Engineer: A phenylalanine on a loop marks this site on the target, a Streptomyces protein of peptidase inhibitor family I36.

The target sequence is: MAGAWGVVGSAPAVSAEPGCEIRENSPHADWGGMSFPIDLYCTNTPGDVTSQSFFGSPVTGRMTKTTSWFVCWKIGAPHSGKNSVWYYTKGDEVVNNPGQQGWGYMPASALGTTKAPFPGLRKCSWG

The starting design, a 64-residue minibinder, is: SLAAYKAATTEFIGILEGMLAEIDSELANREENGMTEEDIREAKQHREDVQEEYEKAKRLLASL

How do the two meet?

Analyst: Every structure and effect here is computed rather than measured, with each effect resting on how a prediction rates the interface. On the binder's first helix, Tyr5 and Thr9 meet target Gln52, while Glu11, Phe12 and Ile15 gather around target Phe54, and Met19 rests on target Pro78. On its second helix, Asp49 and Glu52 form salt bridges with target Lys123, Glu53 pairs with target Lys74, and Lys56 reaches target Trp126 and Gly127.

Engineer: Each step mutates the parent, the best binder so far. What happens with Leu16→Tyr in the first helix, plus His46→Ala and Val50→Ile in the second?

Analyst: Together they are expected to hurt badly, so the parent stays. Binder Leu16 has no lasting target contact, His46 grazes target Ile75 and Ser84, and Val50 grazes that same isoleucine. The variant cannot be placed reliably on the target. Added bulk might disturb helix packing, but no single mutation can be blamed.

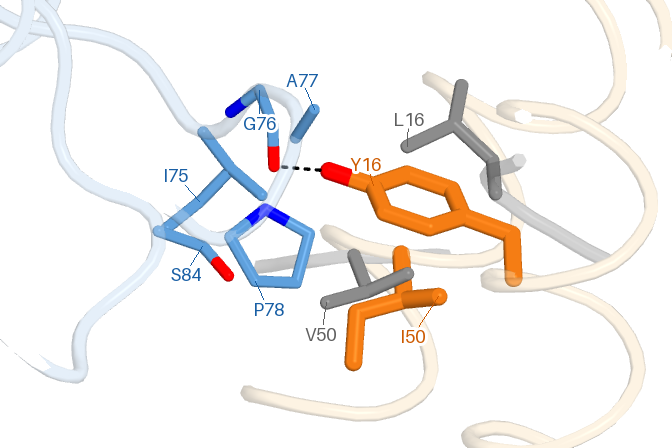
Leu16→Tyr and Val50→Ile, with old side chains in gray, new ones in orange, and target residues including Ile75, Pro78 and Ser84 in blue. Here and below, any dashes link polar atoms that lie close in one sampled model; the text follows the consensus of the predictions, so the two can differ.

Engineer: What about Ala8→Leu, in the first helix?

Analyst: That is expected to help, and it becomes the parent. Alanine only brushes target Gln52, Phe54 and Pro58, whereas leucine sits against target Ser57 and Pro58. Nonpolar contact with the proline ring plausibly outweighs the losses: binder Tyr5 and Thr9 let go of target Gln52, and binder Lys56 stops leaning on target Trp126.

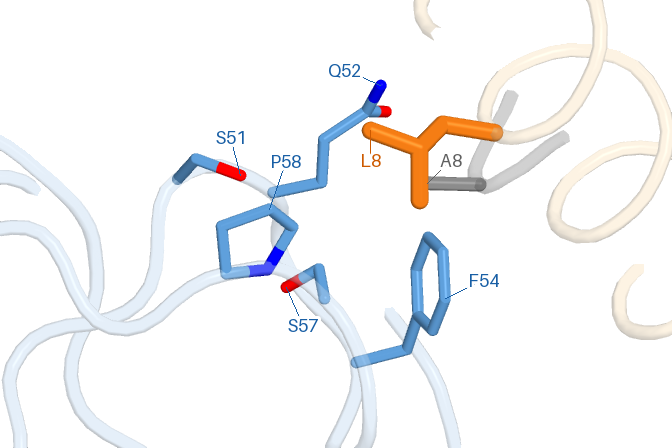
Ala8→Leu beside target Gln52, Phe54, Ser57 and Pro58.

Engineer: And Phe12→Tyr, one turn along?

Analyst: It is expected to hurt a great deal and is dropped. The ring still lies against target Phe54 and Gly76, and tyrosine adds hydrogen bonds to target Ser53, Lys74 and the backbone of Ile75. Binder Met19 loses contact with target Gly76. Perhaps the new bonds fail to repay the cost of taking a hydroxyl out of water in this pose, but the contacts alone don't explain so large a setback.

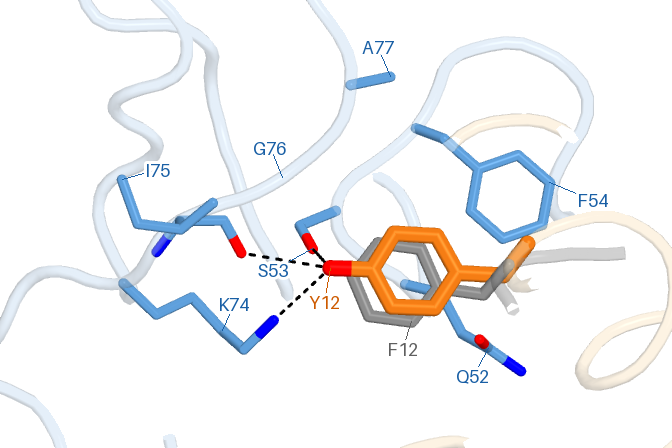
Phe12→Tyr with target Ser53, Phe54, Lys74, Ile75 and Gly76.

Engineer: Suppose Phe12→Tyr comes with Ala28→Lys in the first helix and Lys44→Arg in the second.

Analyst: This set is also expected to hurt severely, leaving the parent unchanged. Binder Phe12 contacts target Phe54 and Gly76 in the parent, while positions 28 and 44 have no consistent target partner. The variant has no dependable pose, so what the tyrosine does here is unknown.

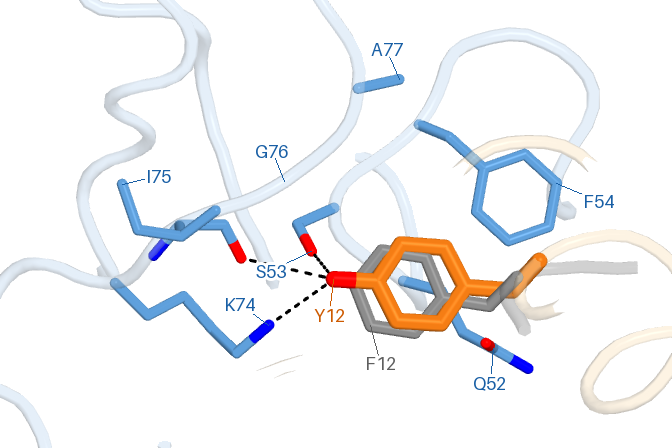
Phe12→Tyr near target Phe54, Gly76 and Ala77.

Engineer: How does Lys56→Leu fare, in the second helix?

Analyst: It is expected to make little difference, so lysine stays. Either side chain rests against target Gly127, which suggests that the positive charge contributes little in this parent.

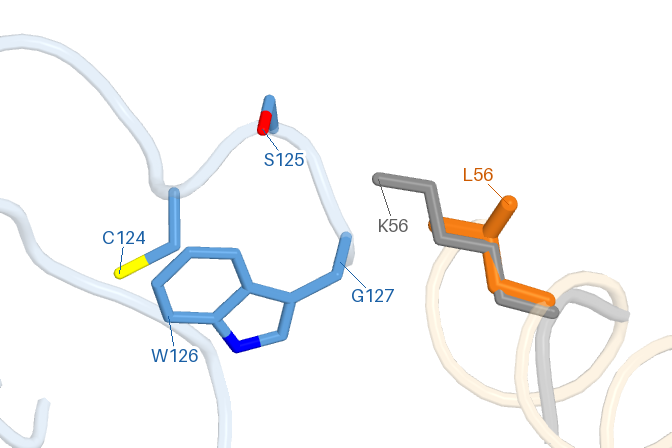
Lys56→Leu next to target Trp126 and Gly127.

Engineer: What comes of Ala3→Glu, Leu8→Ala and Phe12→Tyr, all in the first helix?

Analyst: The combination is expected to help, and all three enter the parent. The binder shifts on the target. Its residue 8 trades target Ser57 and Pro58 for Phe54 and Gly56, and its ring at 12 keeps target Phe54 and Gly76 while adding Ala77. Binder Tyr5 gains target Gln52, Ser57 and Pro58. Binder Glu11 and Ile15 leave target Phe54, and Ile15 also leaves target Ala77. Binder position 3 has no stable contact before or after.

One reading is that the smaller residue at 8 permits a pose that suits tyrosine at 12, though this step cannot divide the credit.

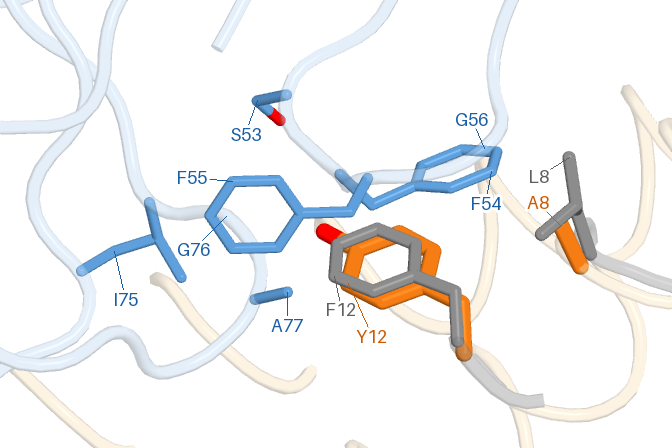
Phe12→Tyr and Leu8→Ala by target Phe54, Gly56, Gly76 and Ala77, with the old binder laid onto the new pose.

Engineer: In the second helix, what about Asp49→Glu, Glu53→Asp and Leu60→Tyr?

Analyst: They are expected to hurt heavily, and none is kept. In the parent, binder Asp49 and Glu53 pair with target Lys123 and Lys74 respectively, and both touch target Ile75. Binder Leu60 lies against target Gln52 and Phe54. No trustworthy arrangement emerges for the variant. The charges are preserved, but salt bridges also depend on reach, so altered acid lengths could be responsible, as could the larger ring at 60.

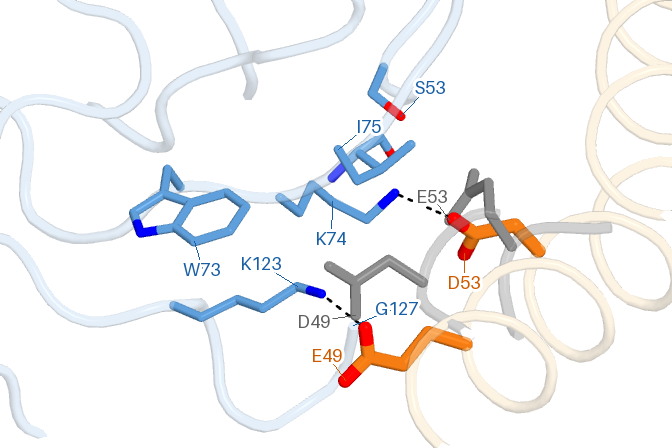
Glu53→Asp and Asp49→Glu with target Lys74, Ile75 and Lys123.

Engineer: And Glu53→Trp alone?

Analyst: That mutation is expected to hurt sharply, so glutamate remains. Its salt bridge to target Lys74 and contact with target Ile75 give way to an uncertain placement of the whole binder. Tryptophan removes the lysine's charge partner and adds considerable bulk, and either could matter.

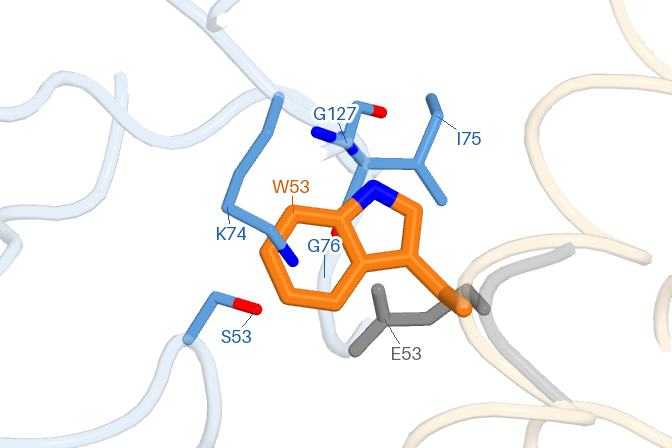
Glu53→Trp near target Lys74 and Ile75, with the variant laid onto the earlier design's pose.

Engineer: Back in the first helix, what does Tyr5→Ala do?

Analyst: It is expected to hurt, and the parent keeps tyrosine. The ring spans target Gln52, Phe54, Ser57 and Pro58, while alanine holds on to none of them. Binder Ala8 and Thr9 also lose target Phe54, so the tyrosine probably steadies this end of the helix as well as covering the loop.

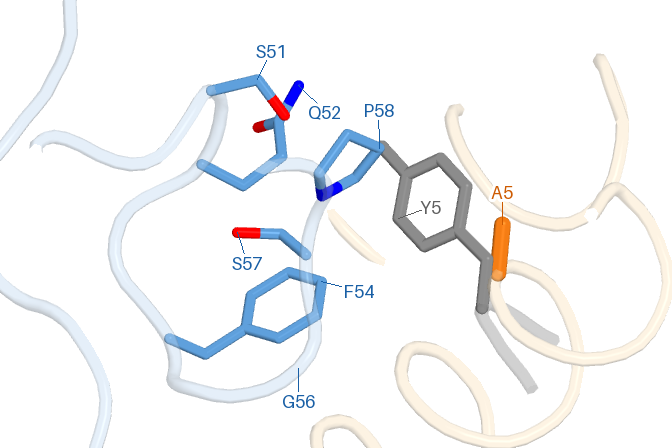
Tyr5→Ala beside target Gln52, Phe54, Ser57 and Pro58.

Engineer: How about Leu60→Phe, near the end of the second helix?

Analyst: The swap is expected to hurt greatly and is discarded. Leucine fits against target Gln52 and Phe54, but with phenylalanine the binder has no reliable position. Both are hydrophobic, so the likely issue is shape: a broad, rigid ring may not fit where a branched chain does.

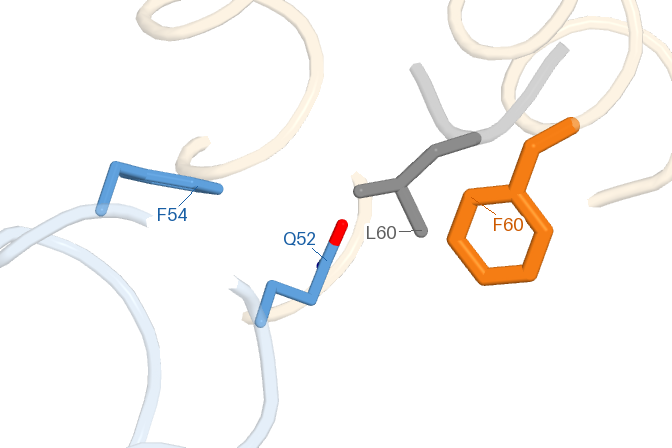
Leu60→Phe with target Gln52 and Phe54.

Engineer: Take Ala8→Asp, Met19→Phe and Asp49→Trp, across both helices.

Analyst: This step is expected to hurt badly, so the parent stands. There, binder Ala8 sits against target Phe54 and Gly56, Met19 against target Pro78, and Asp49 against target Ile75 and Lys123. The variant's contacts cannot be read with confidence. A charge beside an aromatic ring, a stiffer side chain by the proline and a lost salt bridge are all possible causes.

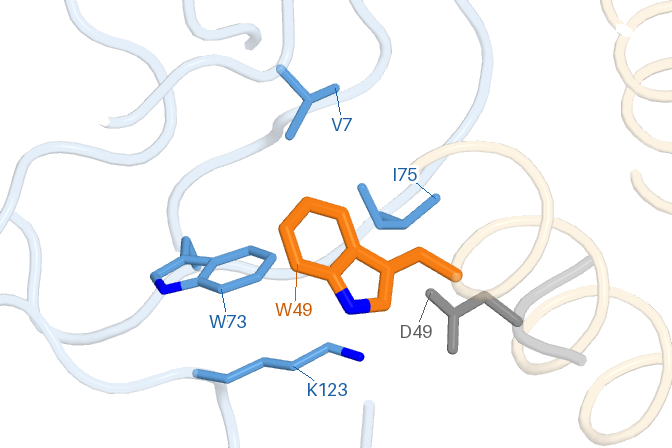
Asp49→Trp near target Trp73, Ile75 and Lys123.

Engineer: What if the parent takes Tyr12→Phe?

Analyst: Reverting is expected to hurt, so tyrosine stays. Phenylalanine keeps target Phe54 and Gly76 but loses Ala77, and the pose shifts. Binder Thr9 regains its hydrogen bond to target Gln52, and binder Glu11 and Ile15 return to target Phe54. Meanwhile binder Tyr5 loses target Ser57 and Pro58, and binder Ala8 loses target Gly56.

This isolates the hydroxyl, which is favored here although it is strongly disfavored in the binder with Ala3 and Leu8. Its value seems to depend on the pose that the rest of the helix allows.

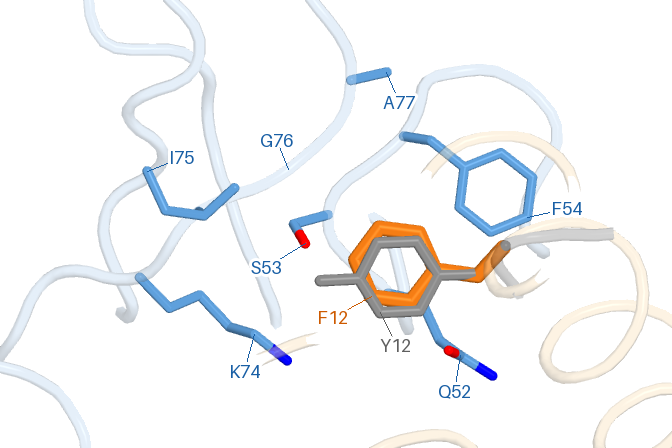
Tyr12→Phe by target Phe54, Gly76 and Ala77, with the old binder laid onto the new pose.

Engineer: What is the effect of Ala8→Tyr?

Analyst: It is expected to hurt severely, and alanine is retained. Alanine nestles against target Phe54 and Gly56, whereas tyrosine touches only the glycine. Since leucine helps in the earlier Phe12 binder, size is not always a penalty here, but the present pose probably leaves little room.

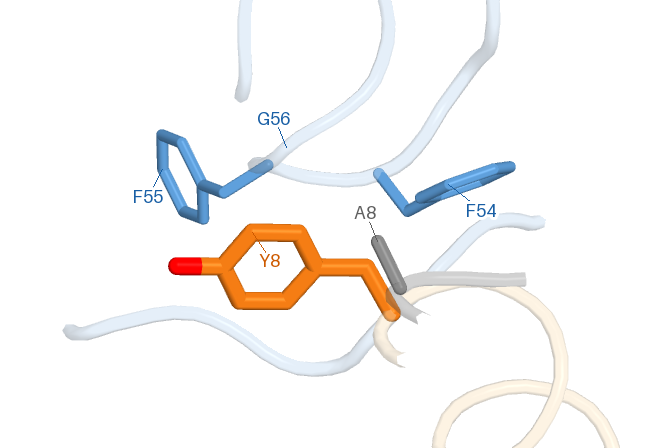
Ala8→Tyr beside target Phe54, Phe55 and Gly56.

Engineer: And Tyr5→Glu with Asp49→Phe and Glu52→Asp?

Analyst: The trio is expected to hurt a great deal and goes no further. In the parent, binder Tyr5 covers the target loop from Gln52 to Pro58, and both acids pair with target Lys123. The variant finds no convincing pose. It removes the loop-covering ring, eliminates one acid and shortens the other, so the damage may come from either helix.

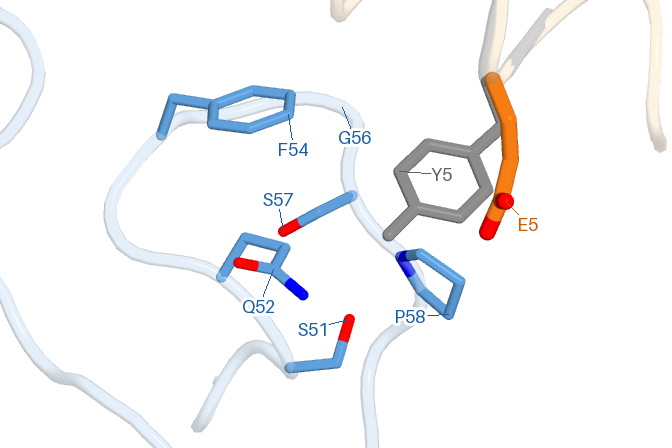
Tyr5→Glu near target Gln52, Phe54, Ser57 and Pro58, with the variant laid onto the earlier design's pose.

Engineer: How does Met19→Trp do, in the first helix?

Analyst: Tryptophan is expected to hurt heavily, so methionine stays. Methionine lies against target Pro78, and after the change the binder's placement is unresolved. A slim, flexible chain may suit this spot better than a ring, which also fits the earlier step containing Met19→Phe.

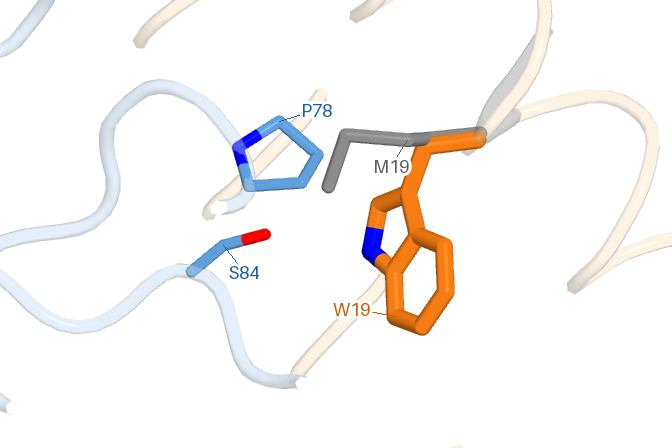
Met19→Trp by target Pro78 and Ser84, with the variant laid onto the earlier design's pose.

Engineer: What about Val50→Met, in the second helix?

Analyst: That is expected to hurt greatly as well, and valine is kept. Valine only skims target Ile75, yet the methionine variant has no dependable pose. So light a contact doesn't explain the result. Space may be tight, which would be consistent with the step containing Val50→Ile.

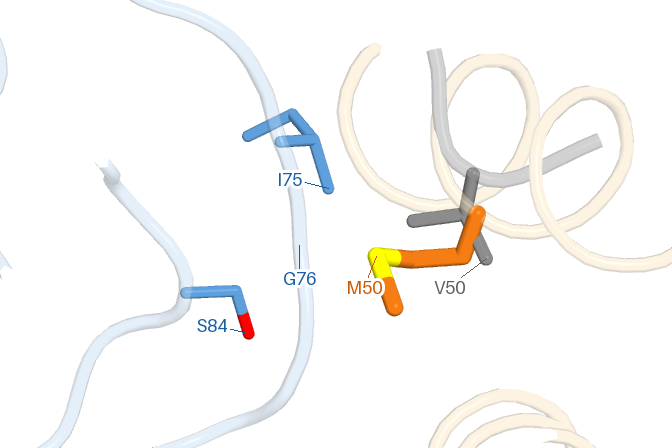
Val50→Met with target Ile75, Gly76 and Ser84.

Engineer: And Ile15→Met, in the first helix?

Analyst: This one is expected to help, and it becomes the parent. Both side chains touch target Pro78, and elsewhere binder Asp49 loses its contact with target Ile75. The contacts show no clear reason for the gain, though unbranched methionine may settle more easily against the proline.

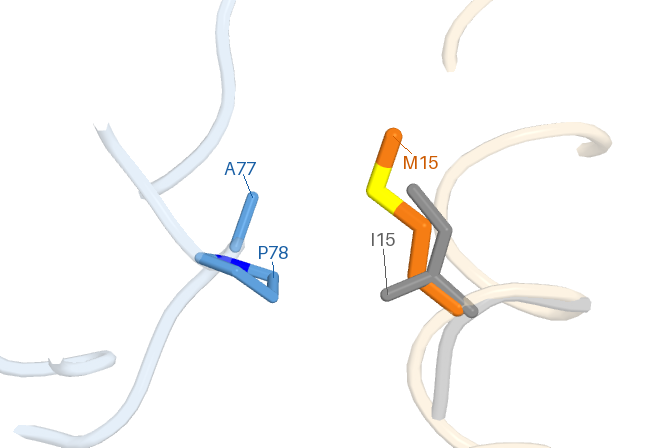
Ile15→Met beside target Ala77 and Pro78.

Engineer: Which design is best overall?

Analyst: The one carrying Ala3→Glu, Phe12→Tyr and Ile15→Met, whose interface is predicted with confidence and rates far better than the start.

Its sequence is: SLEAYKAATTEYIGMLEGMLAEIDSELANREENGMTEEDIREAKQHREDVQEEYEKAKRLLASL

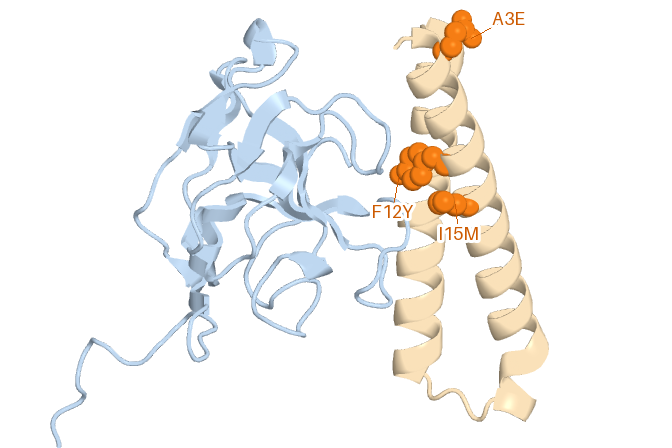
The whole final complex, with the target in pale blue, the binder in pale orange, and the changed side chains Glu3, Tyr12 and Met15 as orange spheres.

Engineer: So what does this target want from a binder?

Analyst: The predictions favor a close fit around target Phe54. On the binder, that means tyrosine at 5 to cover the loop and hydrogen-bond to target Gln52, small Ala8 together with Tyr12, Thr9 alongside, and leucine at 60. Against target Pro78, they favor flexible, nonpolar methionines at binder positions 15 and 19. They also favor keeping the binder's acids, with Glu53 facing target Lys74 and Asp49 and Glu52 facing target Lys123, though only Glu53 is mutated on its own. Binder position 56 appears more tolerant.

They disfavor stripping the ring from binder position 5, placing large aromatics at 8, 19, 53 or 60, and lengthening Val50. The choice at 12 depends on the rest of the helix, since tyrosine is favored with Glu3 and Ala8 and disfavored with Ala3 and Leu8.